Designing an antibody Fv against a HicA family toxin

The binder, an antibody Fv, covers exposed strands and a neighbouring helical face on its target, a HicA family toxin from a type II toxin-antitoxin system. All structures and outcomes here are computed predictions that have not been tested experimentally.

Target sequence: MRLPPELRSITVRELCAALERDGFVLDRQRGSHRVYYNPQDKRRVVIPYHRPGATLPYGTLKGIISDLGWTEEDFKRLKLL

Starting design: VH: QVQLVQSGAEVKKPGSSVKVSCKASGGTSSNNFFSWVRQAPGQGLEWMGWIIPEIGYPNYAQKFQGRVIITADESSNTAYMELNSLKSEDTAVYYCAKEQPRAHGGVYVITFSGIDIWGQGTMVTVSS VL: DIVLTQTPLSLPVSLGDQASISCRSSQSLLKTKFNRYLHWYLQKPGQSPKLLIYKVSNRDSGVPDRFSGSGSGTDFTLKISRVEAEDLGVYFCSQNWFANSITFGAGTKLELK

Structure prediction before any mutation:
């Protein structure tokens, strides 16, 4: 998937906020890792959270968006723009 | 190439427990997870649960909740499946299996994009 | 849980035939972003299952292009354009809607007439 040019650079913390907007809740934290869970569709995401202010590289963010099933239709409601 | 080698066949009495091991070799560790799938003789495949070894985070199929314990030892790349209160209908080949990791900068979505690496299977026979 | 129903349960063929195997889901996979994770496995006699097709239509590494997968919603199909002897065995469809609800179809035995 090609990311739109308006897609902003986001931090780990901002990714977590986007997950919460998509209906994920924090299920568990173990050490420096968070596990987010979506009760509606049962998706799970494991995130290292030791540097929540760190910006996600573009290729990293693209892969995460693809695996989460997020498309351009979702970007505004998730505040990724 | 990742290979999964399981512990040997077991014969058990009803009411007892079995613990099957699965050692991964030839690959990277830590952000992979192990699934357990069983197959009764002449029957189809039945998923039992999975674990993320790095985090020690097991998840169980509803049918086995309360009877199965899945653990892992990250340092030895070994996963374990223990099934308690065995019954004759638990007679099956038990497979461990792994999906390739899809991590992005240490973040990964658990999507189960298909189980592409399977152990050789462990026959567990439960008979009186 | 999602039930996957495979048809036929037995598919007798001659070598070189085209074969088609159906997998039907008890719930539509079209209306959620993650119900597209339908996979196909082949289990040859005395062997562990092997992944063949993942995410409906993607061939796993080393799988010949005579295998193709298609479908959406509740109906999914595996096709083999020219059956070879190495293709004989039991085919399973599988879905992994989410991390804790993986199910398999009952299997389709591809066998010689």

Numbering runs sequentially along each chain. Each design is built on the best design so far and compared with it.

Problem: Do heavy-chain E54→I, P101→N and Y108→L hurt the starting design's predicted binding?

Solution: No, they help, and all three are carried forward. Heavy-chain I54 rests against target H33, which the glutamate only grazed, so a nonpolar side chain may suit this spot. Heavy-chain L108 loses the tyrosine's packing on target V46 but keeps the backbone hydrogen bond, while position 101 has no lasting contact either way. No single swap can be credited.

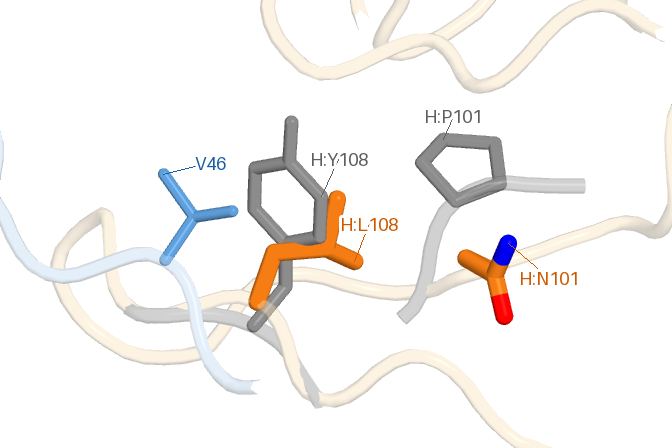
Heavy-chain Y108→L and P101→N are shown with target V46, with old side chains gray, new ones orange and target residues blue. Here and below, any dashes link polar atoms that lie close in one sampled model; only those that persist from model to model count as bonds in the text.

Problem: Determine whether the design with heavy-chain G106→M and light-chain K33→H retains, exceeds or falls short of the predicted binding of the best design so far.

Solution: It falls far short. The methionine reaches target P48, and the histidine removes a positive charge near target R77. Both look harmless, so the contacts do not explain the loss. The loop may need glycine's backbone freedom.

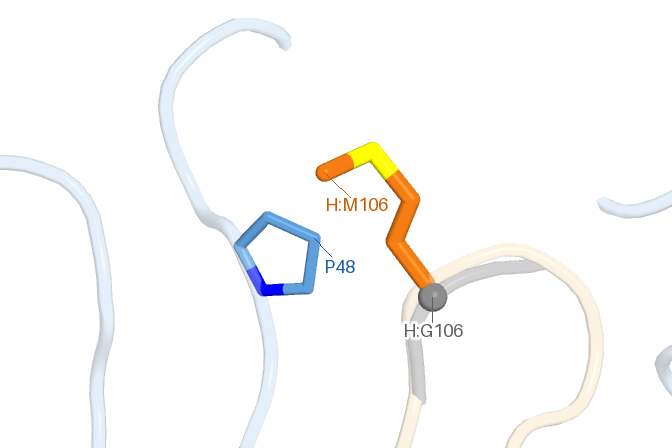
Heavy-chain G106→M is shown with target P48.

Problem: Is predicted binding better after heavy-chain I54→D and I55→F with light-chain T32→E, or not?

Solution: It is worse. Heavy-chain D54 trades packing against target H33 for a backbone hydrogen bond to target R30. The phenylalanine touches more of the strands, and the glutamate makes no stable contact. Putting a charge back at heavy-chain 54 may outweigh the added packing.

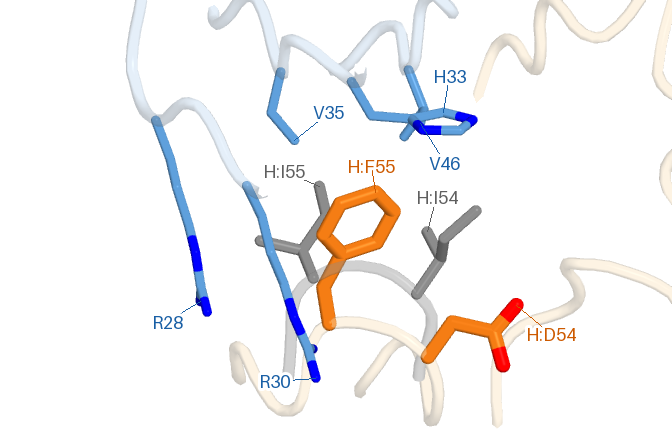
Heavy-chain I55→F and I54→D are shown with target R28, R30, H33, V35 and V46.

Problem: What happens to predicted binding with heavy-chain I52→Y and light-chain F34→N?

Solution: It weakens. The tyrosine meets target V46 more fully than the isoleucine did, but the small, polar asparagine loses the ring's contacts with target D41 and G69, plausibly the greater effect.

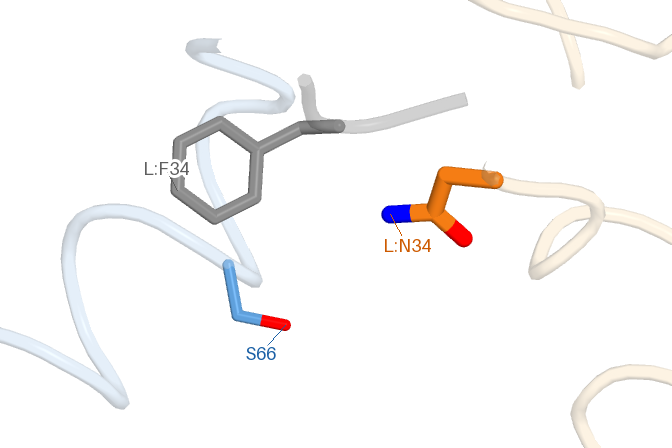
Light-chain F34→N is shown with target S66, with the old binder laid onto the new pose.

Problem: Do heavy-chain F112→N and light-chain T32→I hurt predicted binding?

Solution: No, they help, and both are kept. Neither position touches the target steadily, before or after. Elsewhere, light-chain N100 gains hydrogen bonds to target R44 and the backbone of target K42, suggesting an indirect effect on how the loops sit.

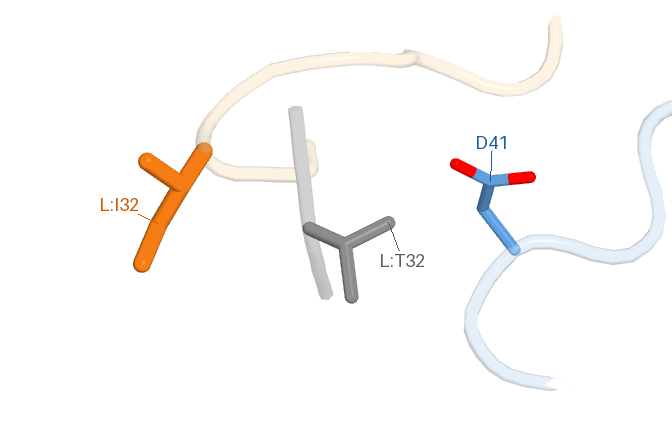
Light-chain T32→I is shown with target D41.

Problem: With heavy-chain Y57→S, H104→L and I110→D, does predicted binding match, exceed or fall short of the best design so far?

Solution: It falls short. The leucine cannot make the histidine's hydrogen bond to target D67 and also loses target T60. The serine replaces ring packing on target R28 with a hydrogen bond, while the aspartate preserves the contacts with target R44. Lost ring contacts may contribute to the drop.

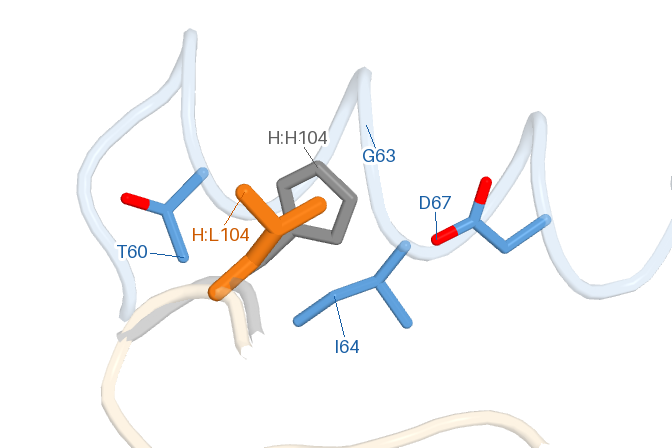
Heavy-chain H104→L is shown with target T60, G63, I64 and D67.

Problem: Is modelled binding better after heavy-chain Y57→K and H104→K with light-chain F98→D?

Solution: No, it is worse. Heavy-chain K104 forms a salt bridge with target D67 but leaves target T60 and I64. Heavy-chain K57 puts a positive charge beside target R28, where repulsion is likely, and light-chain D98 loses the packing against target R43.

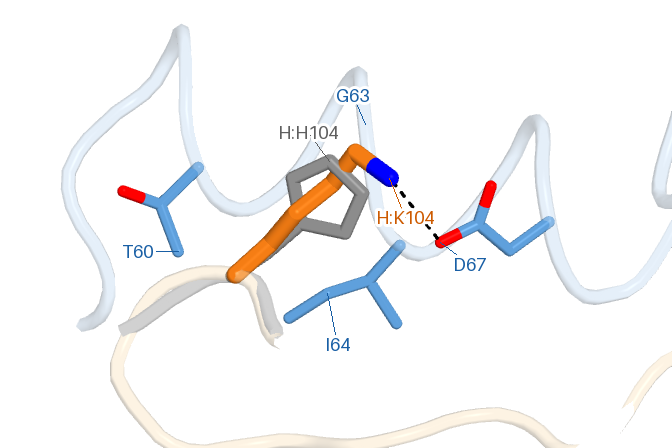
Heavy-chain H104→K is shown with target T60, G63, I64 and D67.

Problem: What happens to predicted binding if we go with heavy-chain L108→F and I110→F?

Solution: It improves, and both swaps are carried forward. The positions keep their backbone hydrogen bonds to target V46 and R44 respectively. Heavy-chain F110 lies against that arginine as the isoleucine did, and an aromatic face may suit its positive charge better. Heavy-chain R102 also gains a salt bridge to target D67, and heavy-chain I55 gains packing on target R30.

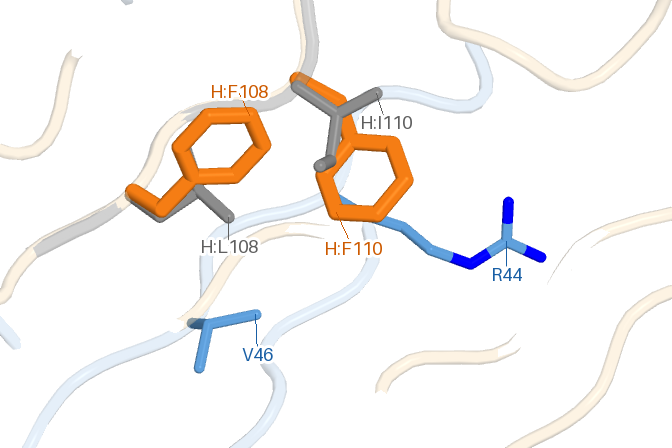
Heavy-chain L108→F and I110→F are shown with target R44 and V46.

Problem: Do heavy-chain F108→L and V109→I with light-chain D60→F hurt predicted binding?

Solution: Yes, they do. Heavy-chain I109 adds target I64 to the valine's contacts with target V45, D67 and L68, but heavy-chain V107 loses target I47, so the extra bulk may displace the loop. The leucine retains its backbone bond, and light-chain 60 remains off the interface.

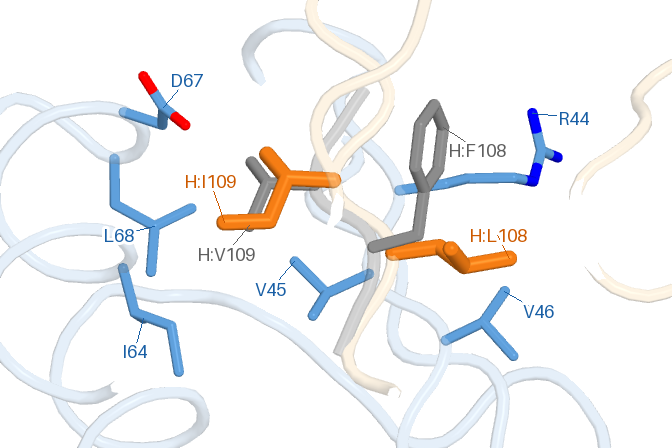
Heavy-chain V109→I and F108→L are shown with target R44, V45, V46, I64, D67 and L68.

Problem: Determine whether heavy-chain V109→K with light-chain F98→Y retains, exceeds or falls short of the predicted binding of the best design so far.

Solution: It falls far short. The binder cannot be placed reliably, so its new contacts are unknown. The valine sat against nonpolar target V45 and L68, probably a poor home for a long, charged lysine despite target D67 nearby. The other swap alters a ring that lay against target R43 and may also contribute.

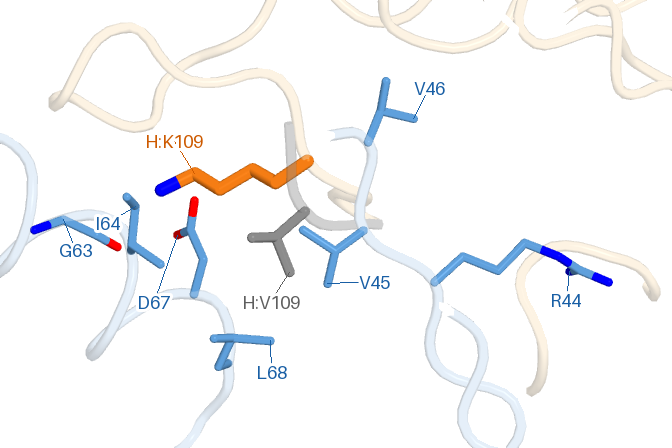
Heavy-chain V109→K is laid onto the earlier design's pose, among target residues including V45, I64, D67 and L68.

Problem: Is predicted binding better after heavy-chain R102→S and V109→I, or not?

Solution: It is much worse. The serine reduces a salt bridge with target D67 to a hydrogen bond, and the isoleucine again reaches target I64. Light-chain K33 also loses its salt bridge to target D74. Lost charge pairing may compound a crowded fit.

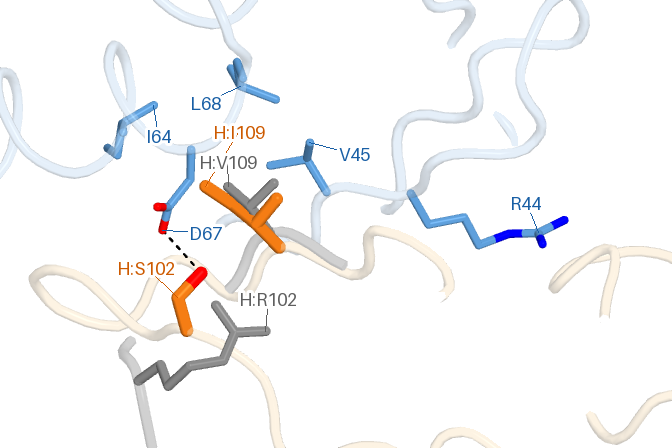
Heavy-chain V109→I and R102→S are shown with target R44, V45, I64, D67 and L68.

Problem: What happens to modelled binding with heavy-chain V109→I and light-chain F34→G?

Solution: It gets much weaker. The isoleucine adds target I64 as before, while the glycine removes a ring from target R43. Light-chain F98 loses that arginine too, and light-chain K33 loses its salt bridge, suggesting that the light chain sits less snugly.

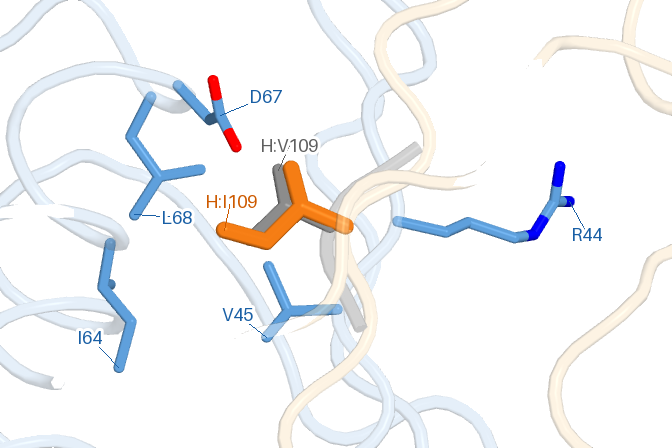
Heavy-chain V109→I is shown with target R44, V45, I64, D67 and L68.

Problem: Do light-chain K33→R, Y37→F and V56→A hurt predicted binding?

Solution: Yes, badly. The arginine keeps the salt bridge to target D74 but loses the hydrogen bond to the backbone of target G69, and its charge now lies near target R43 as well as R77. The other two positions make no lasting target contact, though they may support the loops that do.

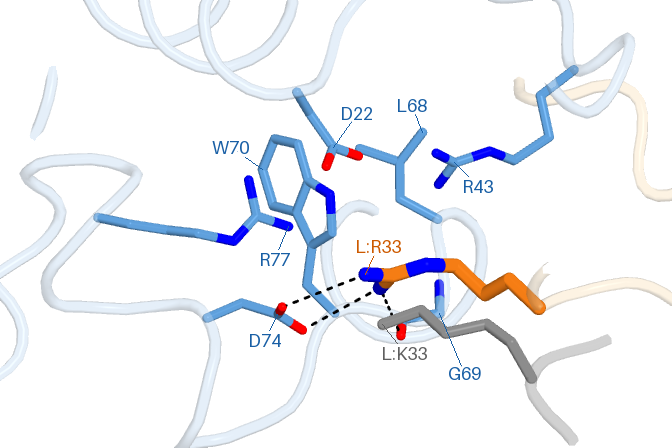
Light-chain K33→R is shown with target residues including R43, G69, D74 and R77.

Problem: With heavy-chain I54→L and F110→L, does predicted binding match, exceed or fall short of the best design so far?

Solution: It falls short. Heavy-chain L54 still meets target H33. Heavy-chain L110 keeps the backbone bond to target R44 but no longer packs against it, which may be the costlier change.

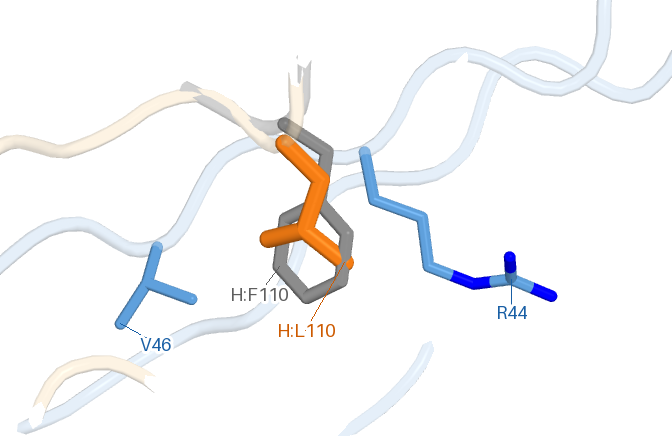
Heavy-chain F110→L is shown with target R44 and V46.

Problem: Is computed binding better after heavy-chain Y57→T, V107→I and F108→Y?

Solution: No, it is far worse. The short threonine still touches target R28 but loses the tyrosine's hydrogen bonds to target D27 and R44 and its packing on target V35. The other two positions keep their contacts, making the threonine the likeliest cause, though it is not tested alone.

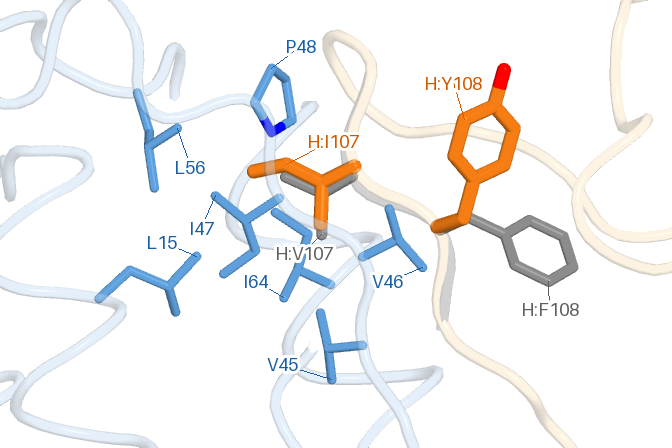
Heavy-chain V107→I and F108→Y are shown with target residues including V46, I47 and I64.

Problem: What happens to predicted binding if we go with heavy-chain G105→A and G106→N?

Solution: It weakens. The alanine only brushes target P48 and T60, as the glycine did, while the asparagine settles against target P48. No lost contact explains the result. As with the earlier methionine, a side chain here may strain the loop.

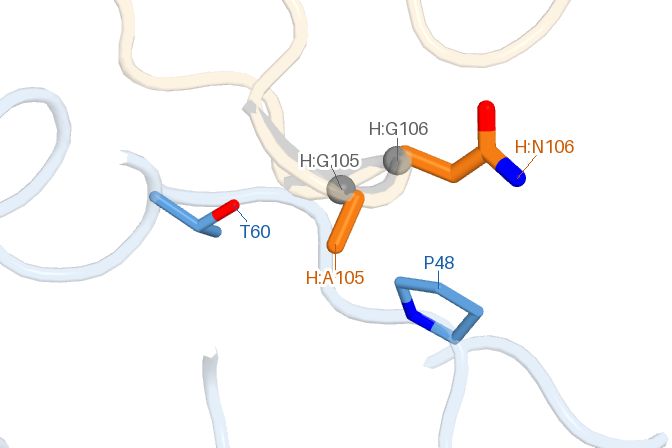
Heavy-chain G106→N and G105→A are shown with target P48 and T60.

Problem: Do heavy-chain I55→V and light-chain N100→P hurt predicted binding?

Solution: Yes, they do. The valine keeps the isoleucine's packing partners, with its backbone bond moving from target R30 to R28. Proline lacks the asparagine's side-chain amide and loses the hydrogen bonds to target K42 and R44, a plausible reason for the decline.

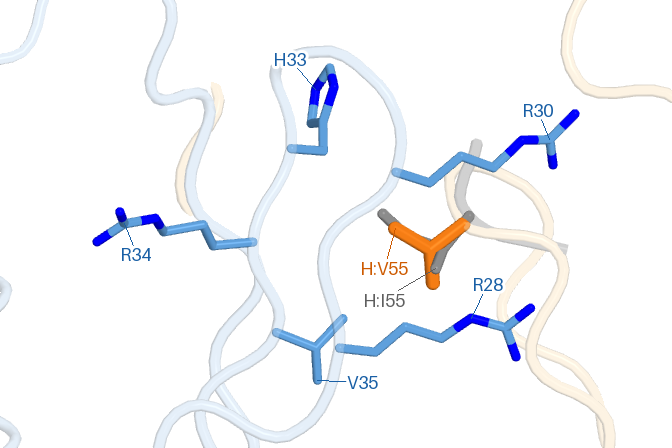
Heavy-chain I55→V is shown with target R28, R30, H33, R34 and V35.

The best design overall is the one that introduces heavy-chain L108→F and I110→F. Relative to the start, it carries heavy-chain E54→I, P101→N, Y108→F, I110→F and F112→N, plus light-chain T32→I. Its predicted binding is far better than the starting design's, and its interface is modelled with confidence.

Final design: VH: QVQLVQSGAEVKKPGSSVKVSCKASGGTSSNNFFSWVRQAPGQGLEWMGWIIPIIGYPNYAQKFQGRVIITADESSNTAYMELNSLKSEDTAVYYCAKEQNRAHGGVFVFTNSGIDIWGQGTMVTVSS VL: DIVLTQTPLSLPVSLGDQASISCRSSQSLLKIKFNRYLHWYLQKPGQSPKLLIYKVSNRDSGVPDRFSGSGSGTDFTLKISRVEAEDLGVYFCSQNWFANSITFGAGTKLELK

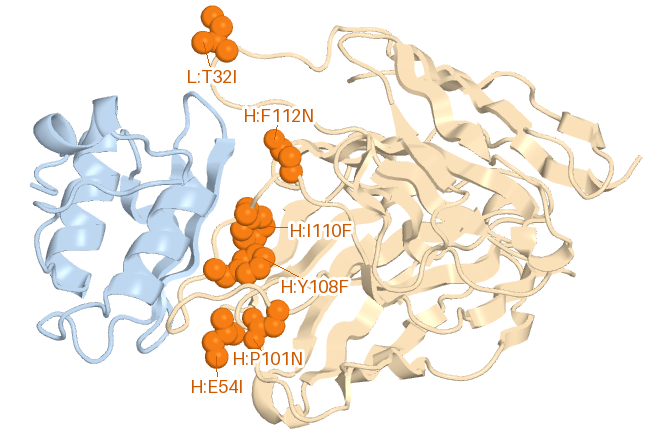
The final complex is shown with the target pale blue, the binder pale orange and side chains that differ from the start as orange spheres.

The predictions favor a heavy-chain CDR3 loop whose backbone pairs with target V46 and R44 through F108 and F110. Beside them, compact nonpolar heavy-chain V107 and V109 fit between strand and helix, heavy-chain R102 and H104 engage target D67, and heavy-chain 105 and 106 stay glycine. Over the strands, they favor nonpolar heavy-chain I54 and I55, with Y57 supplying both a ring and hydrogen bonds. Light-chain F34 and F98 supply rings for target R43, light-chain K33 a charge for target D74, and light-chain N100 an amide for target K42 and R44.

Because the swaps come in groups, these preferences are inferences. The predictions argue against enlarging or charging heavy-chain 109, replacing the loop glycines, stripping rings from beside the target's arginines, or bringing more positive charge close to those arginines.